Side-chain edits in a minibinder against a bacterial heptose guanylyltransferase

Target, D-glycero-alpha-D-manno-heptose 1-phosphate guanylyltransferase: MPMQAVILAGGLGTRFRPITLETPKPMIPVMGKPYLEYQLQYLKGFNITDILLCVGYLGEKIQNCFADGRSMGMSITYSFEKSPLGTGGALKNAENYLEDCFYLIYGDSFLPVNYSSLETHFVGVDKTVLMVLYDNSEDTSVPNNVSLDKRGMVTKYEKDTRNSFLKYVDAGVLVLKKEILKLITSEQVVSLEEEFFPDLIERQECAGFVTSERFYDIGTPERLKRFEAYLKKKELSHQDTKTLSKIT

Starting binder, 89 residues: SRTAEELDEAAEYFLAEAEASPKDEDAQLDFLAVAAQAPDFAEYPPTVRSILQRYADGGFDDAEELLRLLRDLSKNPEFREIVDEFLAQ

Predicted structure:
């Protein structure tokens, strides 16, 4: 049975002009569709159809758009936070909806990774957390912030660094065992990056998986344009294949 | 459109998020964007000053977006003085 996917779907699209307070960031239009729709369709391609959305301010607008996910062939559940709890606190707030193992996906990034490979690798490492990493071989405009040791364990997570020895960047996808959430106290404001990941590293519970796929994000209009270019390139390749098939 | 009460709720939400994640630039920028549009500014000026100081100290990357938000903030007289003080640095 495919694993549950949990998407951290908070935030507003405040960097997009004109600024409104009416559009949750996952609902920012990309080529005429909400950004989140592209992420959901990608997951569906791996038969990952059990979706939990952690939503915050204006989360009802996301729910109104996608409802229970049936029209997309998915099952979508919503975890609403009463007040901001940070990224780790939002995940802990959703604990009663979580399966024993799940993917955790940042709601403003898109990683075209092979999810079947992630699952297989996670079983093999026998750790509670697997973090997907990219080496910035194609420049993402996000600085490297992660290091691995020779065993493939994450040894550093540094958000603000001029450390040129860091070789990887957090690609916005993780695999977790639910049991590790015992490290987060309910109703506490907790950041994944500032508090949870450092604690995992100290406990040697965070393995790394290096992907060859760069991630895209919708954090700025410039980065959104790069995601749009990626989508157009994929669509053109599909049309070329379809055209050749009709000829032959 | 949004009521003043809805804007205040948004502002309180994003203030709490910005305070919880002081190294998260997106959280800081989201709060500034909401503060620029909220009608009640009583709690915002000290937090706005703190965020601007972190930019002046070189702690964040997107100075271009900050400058766009400063123009929005300057439309409110309460923030105009804070913005002017920051830009004079």
């Amino acid at each position: 049975m495919p694993m549950q996917a949990v998407i951290l779907a908070g935030g507003l699209g405040t960097r997009f002009r004109p600024i409104t307070l009416e559009t949750p960031k996952p609902m920012i239009p990309v080529m005429g569709k909400p950004y989140l729709e592209y992420q959901l369709q990608y997951l569906k391609g791996f038969n990952i159809t059990d979706i939990l959305l952690c939503v915050g301010y204006l989360g009802e607008k996301i729910q109104n758009c996608f409802a229970d996910g049936r029209s997309m062939g998915m099952s979508i559940t919503y975890s609403f936070e009463k007040s901001p709890l940070g990224t780790g606190g939002a995940l802990k707030n959703a604990e009663n909806y979580l399966e024993d193992c799940f993917y955790l996906i940042y709601g403003d990034s898109f990683l075209p990774v092979n999810y079947s490979s992630l699952e297989t690798h996670f079983v093999g490492v026998d750790k509670t957390v697997l973090m997907v990493l990219y080496d910035n071989s194609e420049d993402t405009s996000v600085p490297n912030n992660v290091s691995l040791d020779k065993r493939g364990m994450v040894t550093k997570y540094e958000k603000d660094t001029r450390n040129s020895f860091l070789k990887y960047v957090d690609a916005g996808v993780l695999v977790l065992k639910k049991e590790i959430l015992k490290l987060i106290t309910s109703e506490q404001v907790v950041s994944l990056e500032e508090e949870f990941f450092p604690d995992l590293i100290e406990r040697q519970e965070c393995a790394g998986f290096v992907t060859s796929e760069r991630f895209y994000d919708i954090g700025t209009p410039e980065r959104l344009k790069r995601f749009e270019a990626y989508l157009k390139k994929k669509e053109l390749s599909h049309q070329d294949t379809k055209t050749l098939s009709k000829i032959t | 459109s949004r009521t003043a009460e809805e804007l205040d709720e948004a502002a309180e939400y994003f203030l709490a998020e910005a305070e919880a994640s002081p190294k998260d630039e997106d959280a800081q920028l989201d709060f500034l964007a909401v503060a620029a549009q909220a009608p009640d500014f009583a709690e915002y000026p000290p937090t706005v000053r703190s965020i601007l100081q972190r930019y002046a100290d070189g702690g964040f990357d997107d100075a271009e977006e900050l400058l766009r938000l400063l123009r929005d903030l300057s439309k409110n007289p309460e923030f105009r003085e804070i913005v002017d003080e920051f830009l004079a640095q």

The site consists mostly of target loops. Binder helix 1 lies against target L12, Y57 and P84, and the following loop reaches target E194. Helices 2 and 4 face target T14, R15, R17 and L21. Nothing here is assayed, and all structures and effects on binding are model predictions. Each round edits the parent, the best design so far.

Round 1 changes R to V at position 2, E to K at position 6 and L to Y at position 7. Per the prediction, the set appears neutral. Valine gives up arginine's contacts with target L21, E22 and Y57, while binder Y7 settles against target L21, perhaps compensating. The parent stays.

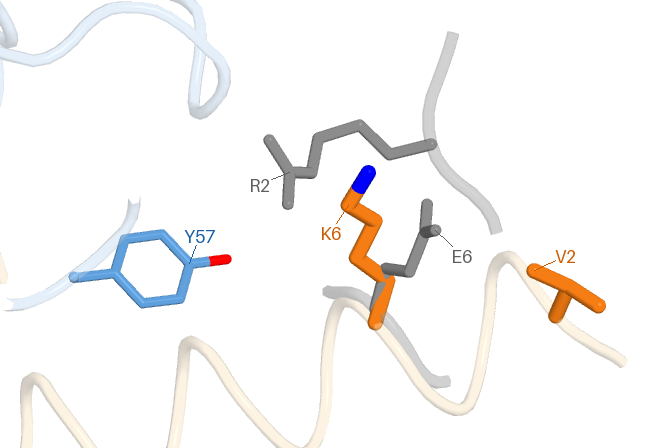
R to V at position 2 and E to K at position 6 near target Y57, with the old binder overlaid on the new pose, old side chains gray, new ones orange and target residues blue. Only one of the repeated predictions is pictured each time, with dashes for its possible hydrogen bonds; the text goes by what most predictions agree on, which may be fewer bonds.

For round 2, consider L to E at position 7, E to D at position 25 and E to N at position 65, which together tend to worsen predicted binding. The variant cannot be placed reliably. Removing the charge that pairs binder E65 with target R17 may contribute, since the other two positions only graze the target.

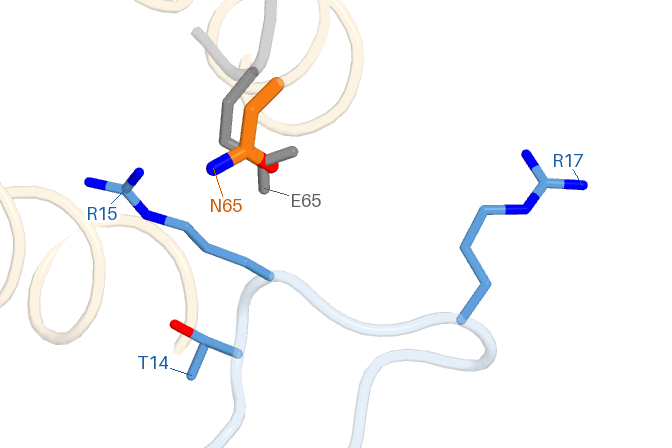
E to N at position 65, with target T14, R15 and R17.

For round 3, P to N at position 22, the model expects binding to fall. This loop proline only brushes target E194, and the variant's placement is uncertain, so contacts do not explain the loss.

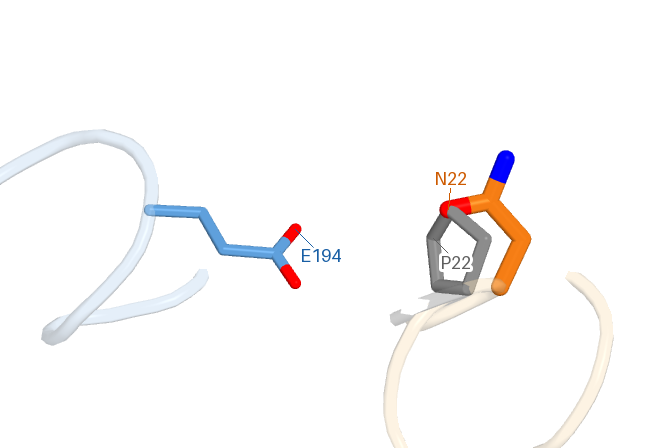
P to N at position 22, with target E194.

For the round 4 variant, with A to S at position 16, D to E at position 26 and L to I at position 69, the predicted interface is weaker. No dependable pose emerges. Binder D26 sits near both target R15 and the acidic target D108, where a longer acid might fit poorly, though the other edits could matter too.

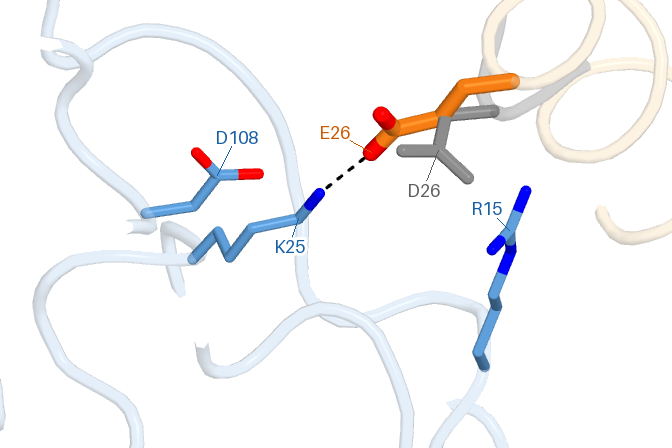
D to E at position 26, with target R15, K25 and D108.

With Y to F at position 13, E to R at position 17 and P to R at position 22, the round 5 binder is expected to bind less avidly. Its placement is unresolved. Phenylalanine lacks the hydroxyl that bonds to target E81, and arginine reverses a charge beside target P84, and either could contribute.

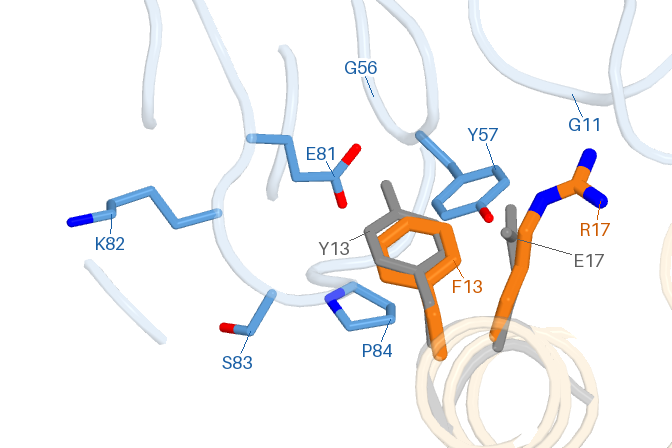
Y to F at position 13 and E to R at position 17, with target Y57, E81 and P84.

Round 6 changes R to L at position 2, Y to W at position 13 and A to K at position 16. In a word, the prediction is better. In helix 1, tryptophan trades the hydrogen bond to target E81 for broader packing across target G56, Y57 and E81 through P84, suggesting that this surface suits a large ring. Binder L2 still touches target L21 and E22, and binder K16 rests on target P84. No edit is isolated, and all three enter the parent.

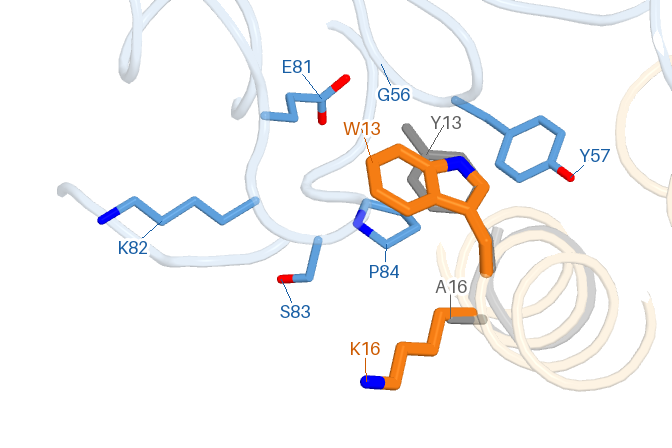
Y to W at position 13 and A to K at position 16, with target G56, Y57 and E81 through P84.

Round 7 changes F to D at position 14, K to R at position 23 and D to N at position 26. Per the model, this appears to compromise binding. The binder shifts, and its D14 pairs with target R17, whereas phenylalanine covers target L12 and Y57. Position 23 releases target E194, and position 26 loses salt bridges to target R15 and K25. The new ion pair apparently cannot repay these losses.

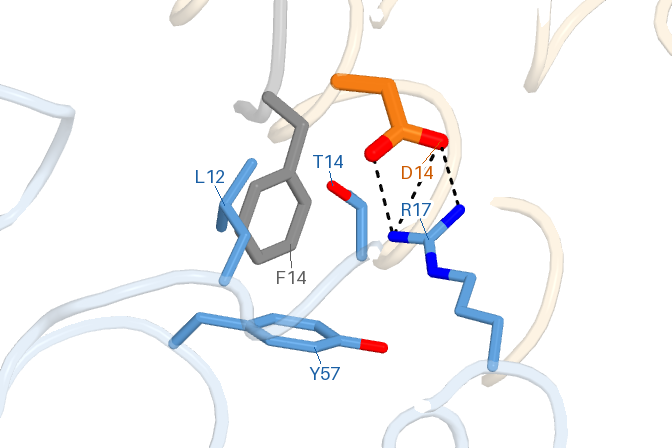
F to D at position 14, with target L12, R17 and Y57.

For round 8, consider P to K at position 22, L to F at position 29 and F to P at position 41, which together tend to improve predicted binding. The backbone of binder K22 hydrogen-bonds to target E194, and binder S21 also bonds to that residue. Proline has no amide hydrogen to offer, but asparagine does, so round 3 argues against that explanation alone. Binder F29 extends leucine's packing from target R15 onto T14, while position 41 stays off the interface. Despite some lost salt bridges, this becomes the parent.

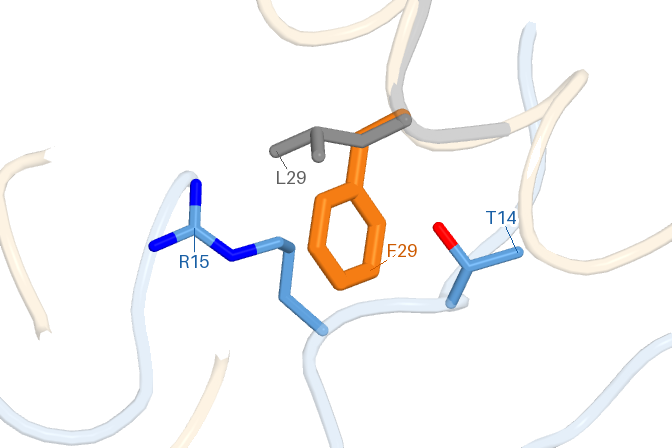
L to F at position 29, with target T14 and R15.

For round 9, with L to Y at position 2, E to I at position 17 and A to D at position 33, the model expects binding to fall sharply. Tyrosine adds hydrogen bonds to target T20 and L21, and isoleucine stays on target P84. Position 33 exchanges target T14 for R17, P18 and I19. Burying an acid there may be costly, but the contacts give no clear cause.

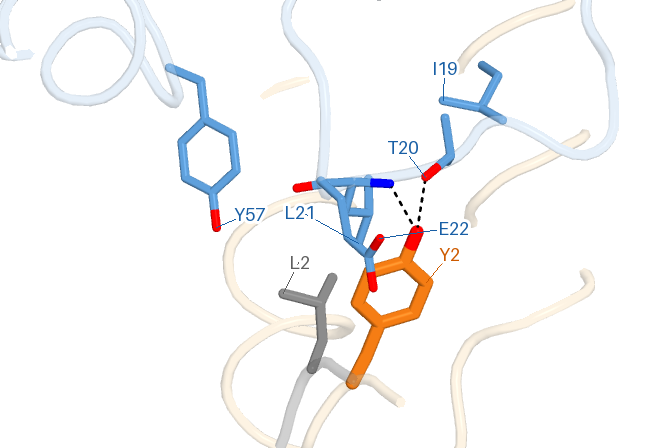
L to Y at position 2, with target T20, L21 and E22.

For the round 10 variant, with L to R at position 2, A to K at position 10 and W to Y at position 13, the modelled interface binds worse. Binder K10 gains a salt bridge to target E22, but binder R2 makes no lasting contact. Tyrosine hydrogen-bonds to target Y57 and E81 yet covers less than tryptophan, which may matter more.

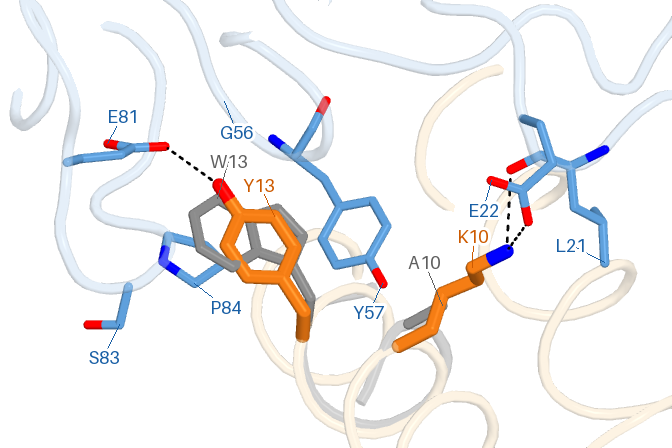
W to Y at position 13 and A to K at position 10, with target E22, Y57 and E81.

With L to I at position 7, F to E at position 29 and A to M at position 33, the round 11 binder is predicted to hold the target less tightly. Glutamate replaces ring packing on target T14 and R15 with a salt bridge to the latter, possibly a poor trade where water competes for charges. Methionine adds contact with target L21, and isoleucine contributes no steady contact.

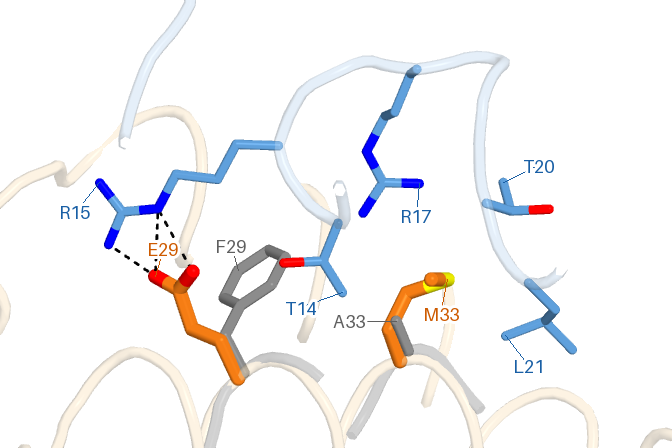
A to M at position 33 and F to E at position 29, with target T14, R15 and L21.

Round 12 changes E to R at position 6, L to Y at position 7 and K to R at position 23. In short, predicted binding is far worse. Binder Y7 meets target L21 as binder L2 loses it. Binder R23 keeps target E194 but drops target K159, and binder S21 loses its hydrogen bond. These modest changes do not readily explain so large a decline.

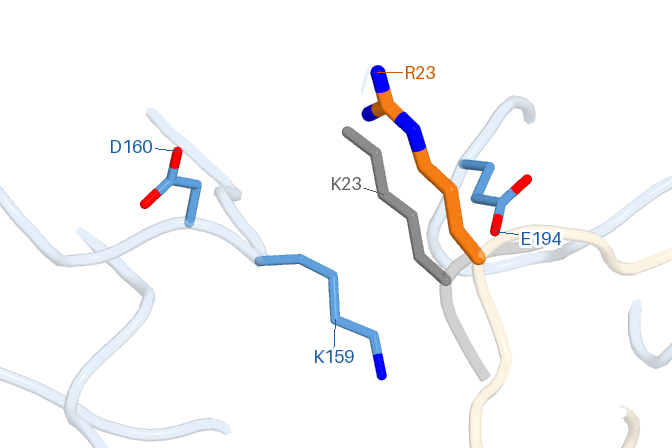
K to R at position 23, with target K159, D160 and E194.

Round 13 changes W to Y at position 13, F to Y at position 14 and R to E at position 68. Per the prediction, binding appears to suffer. Position 14 keeps its partners, and binder E68 removes a like-charge pairing but scarcely reaches target R17. The smaller ring at position 13 loses packing on target G56, E81 and K82, a plausible cause that echoes round 10.

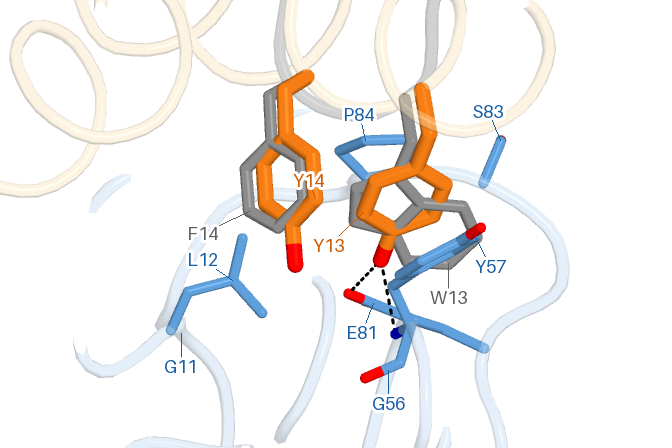
W to Y at position 13 and F to Y at position 14, with target L12, Y57 and E81.

For round 14, consider A to E at position 10, D to E at position 30 and V to S at position 34, which together greatly worsen predicted binding. The model finds no convincing arrangement. In the parent, binder A10 and V34 make nonpolar contact with target Y57 and L21 respectively, and binder D30 hydrogen-bonds to target L12 and T14. Added length and polarity probably disturb this close fit.

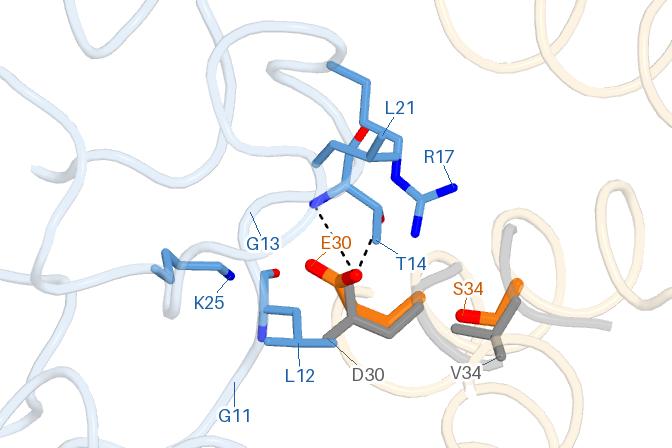
D to E at position 30 and V to S at position 34, with target L12, T14 and L21.

For round 15, S to E at position 21, the model expects binding to rise. Whereas serine bonds to target E194, glutamate nestles against target G86, T87 and S191, bonding to the T87 backbone and both hydroxyls. These donors suit a carboxylate and seem to outweigh repulsion from target E193 and E194. Binder D26 also regains its salt bridge to target R15. The edit joins the parent.

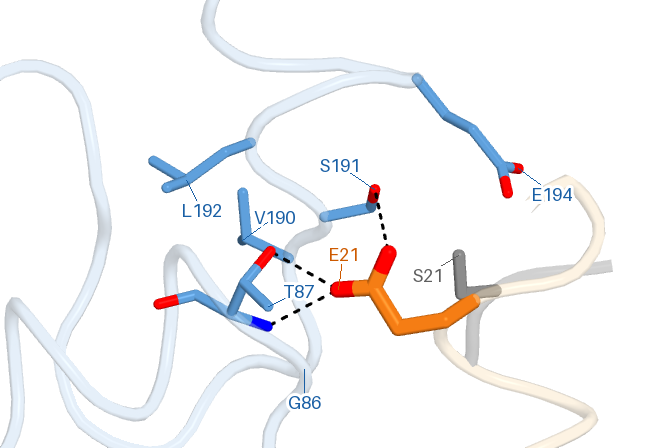
S to E at position 21, with target G86, T87, S191 and E194.

For the round 16 variant, with S to M at position 1, E to Y at position 17 and E to S at position 21, the computed interface binds far worse. The backbone of binder M1 bonds to target E22, and binder Y17 lies on target G11 and P84. Serine, however, forfeits the network around target T87 and S191, which round 15 suggests is an important loss.

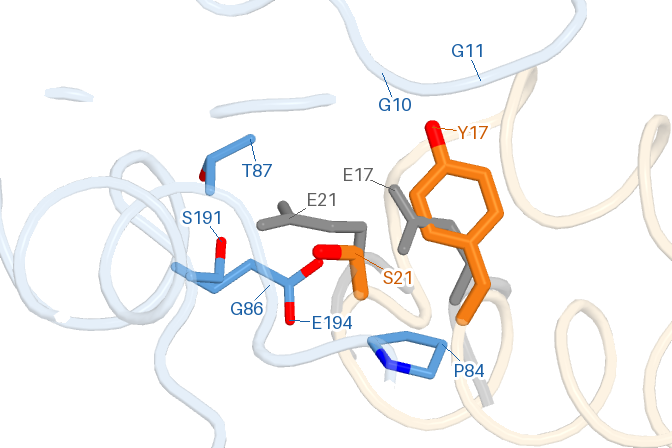
E to S at position 21 and E to Y at position 17, with target G11, P84, T87 and S191.

The best design is that of round 15, which also carries the edits of rounds 6 and 8. It is predicted to bind far better than the start, through a confidently modelled interface.

Final binder: SLTAEELDEAAEWFLKEAEAEKKDEDAQFDFLAVAAQAPDPAEYPPTVRSILQRYADGGFDDAEELLRLLRDLSKNPEFREIVDEFLAQ

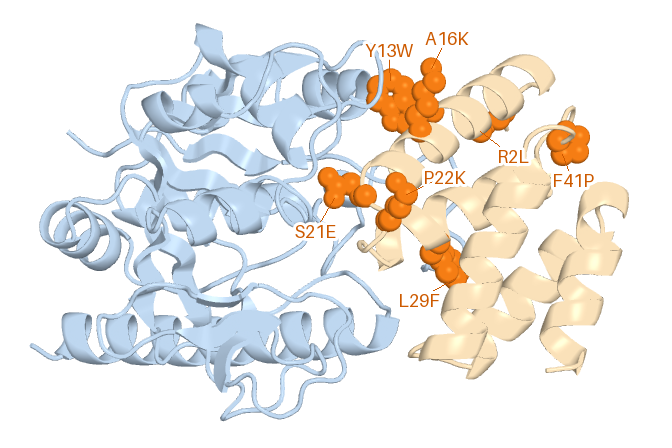
The final complex, with the target pale blue, the binder pale orange and side chains that differ from the start as orange spheres.

The predictions favor glutamate at binder position 21, facing target T87 and S191, the only gain traced to a single edit. Grouped edits also point to tryptophan at 13 across target Y57 and E81 through P84, and phenylalanine at 14 and 29 against target L12 and R15 respectively. The favored binder has lysines at 22 and 23 with their backbones bonded to target E194, and short acids at 26, for target R15 and K25, and at 30, for target L12 and T14. It keeps leucine at 2 and small nonpolar residues at 10, 33 and 34. The predictions disfavor asparagine at 22 and, less certainly, smaller rings at 13, arginine at 23, longer acids at 26 or 30, and charges at 10, 14, 29 or 33, even where these add a salt bridge.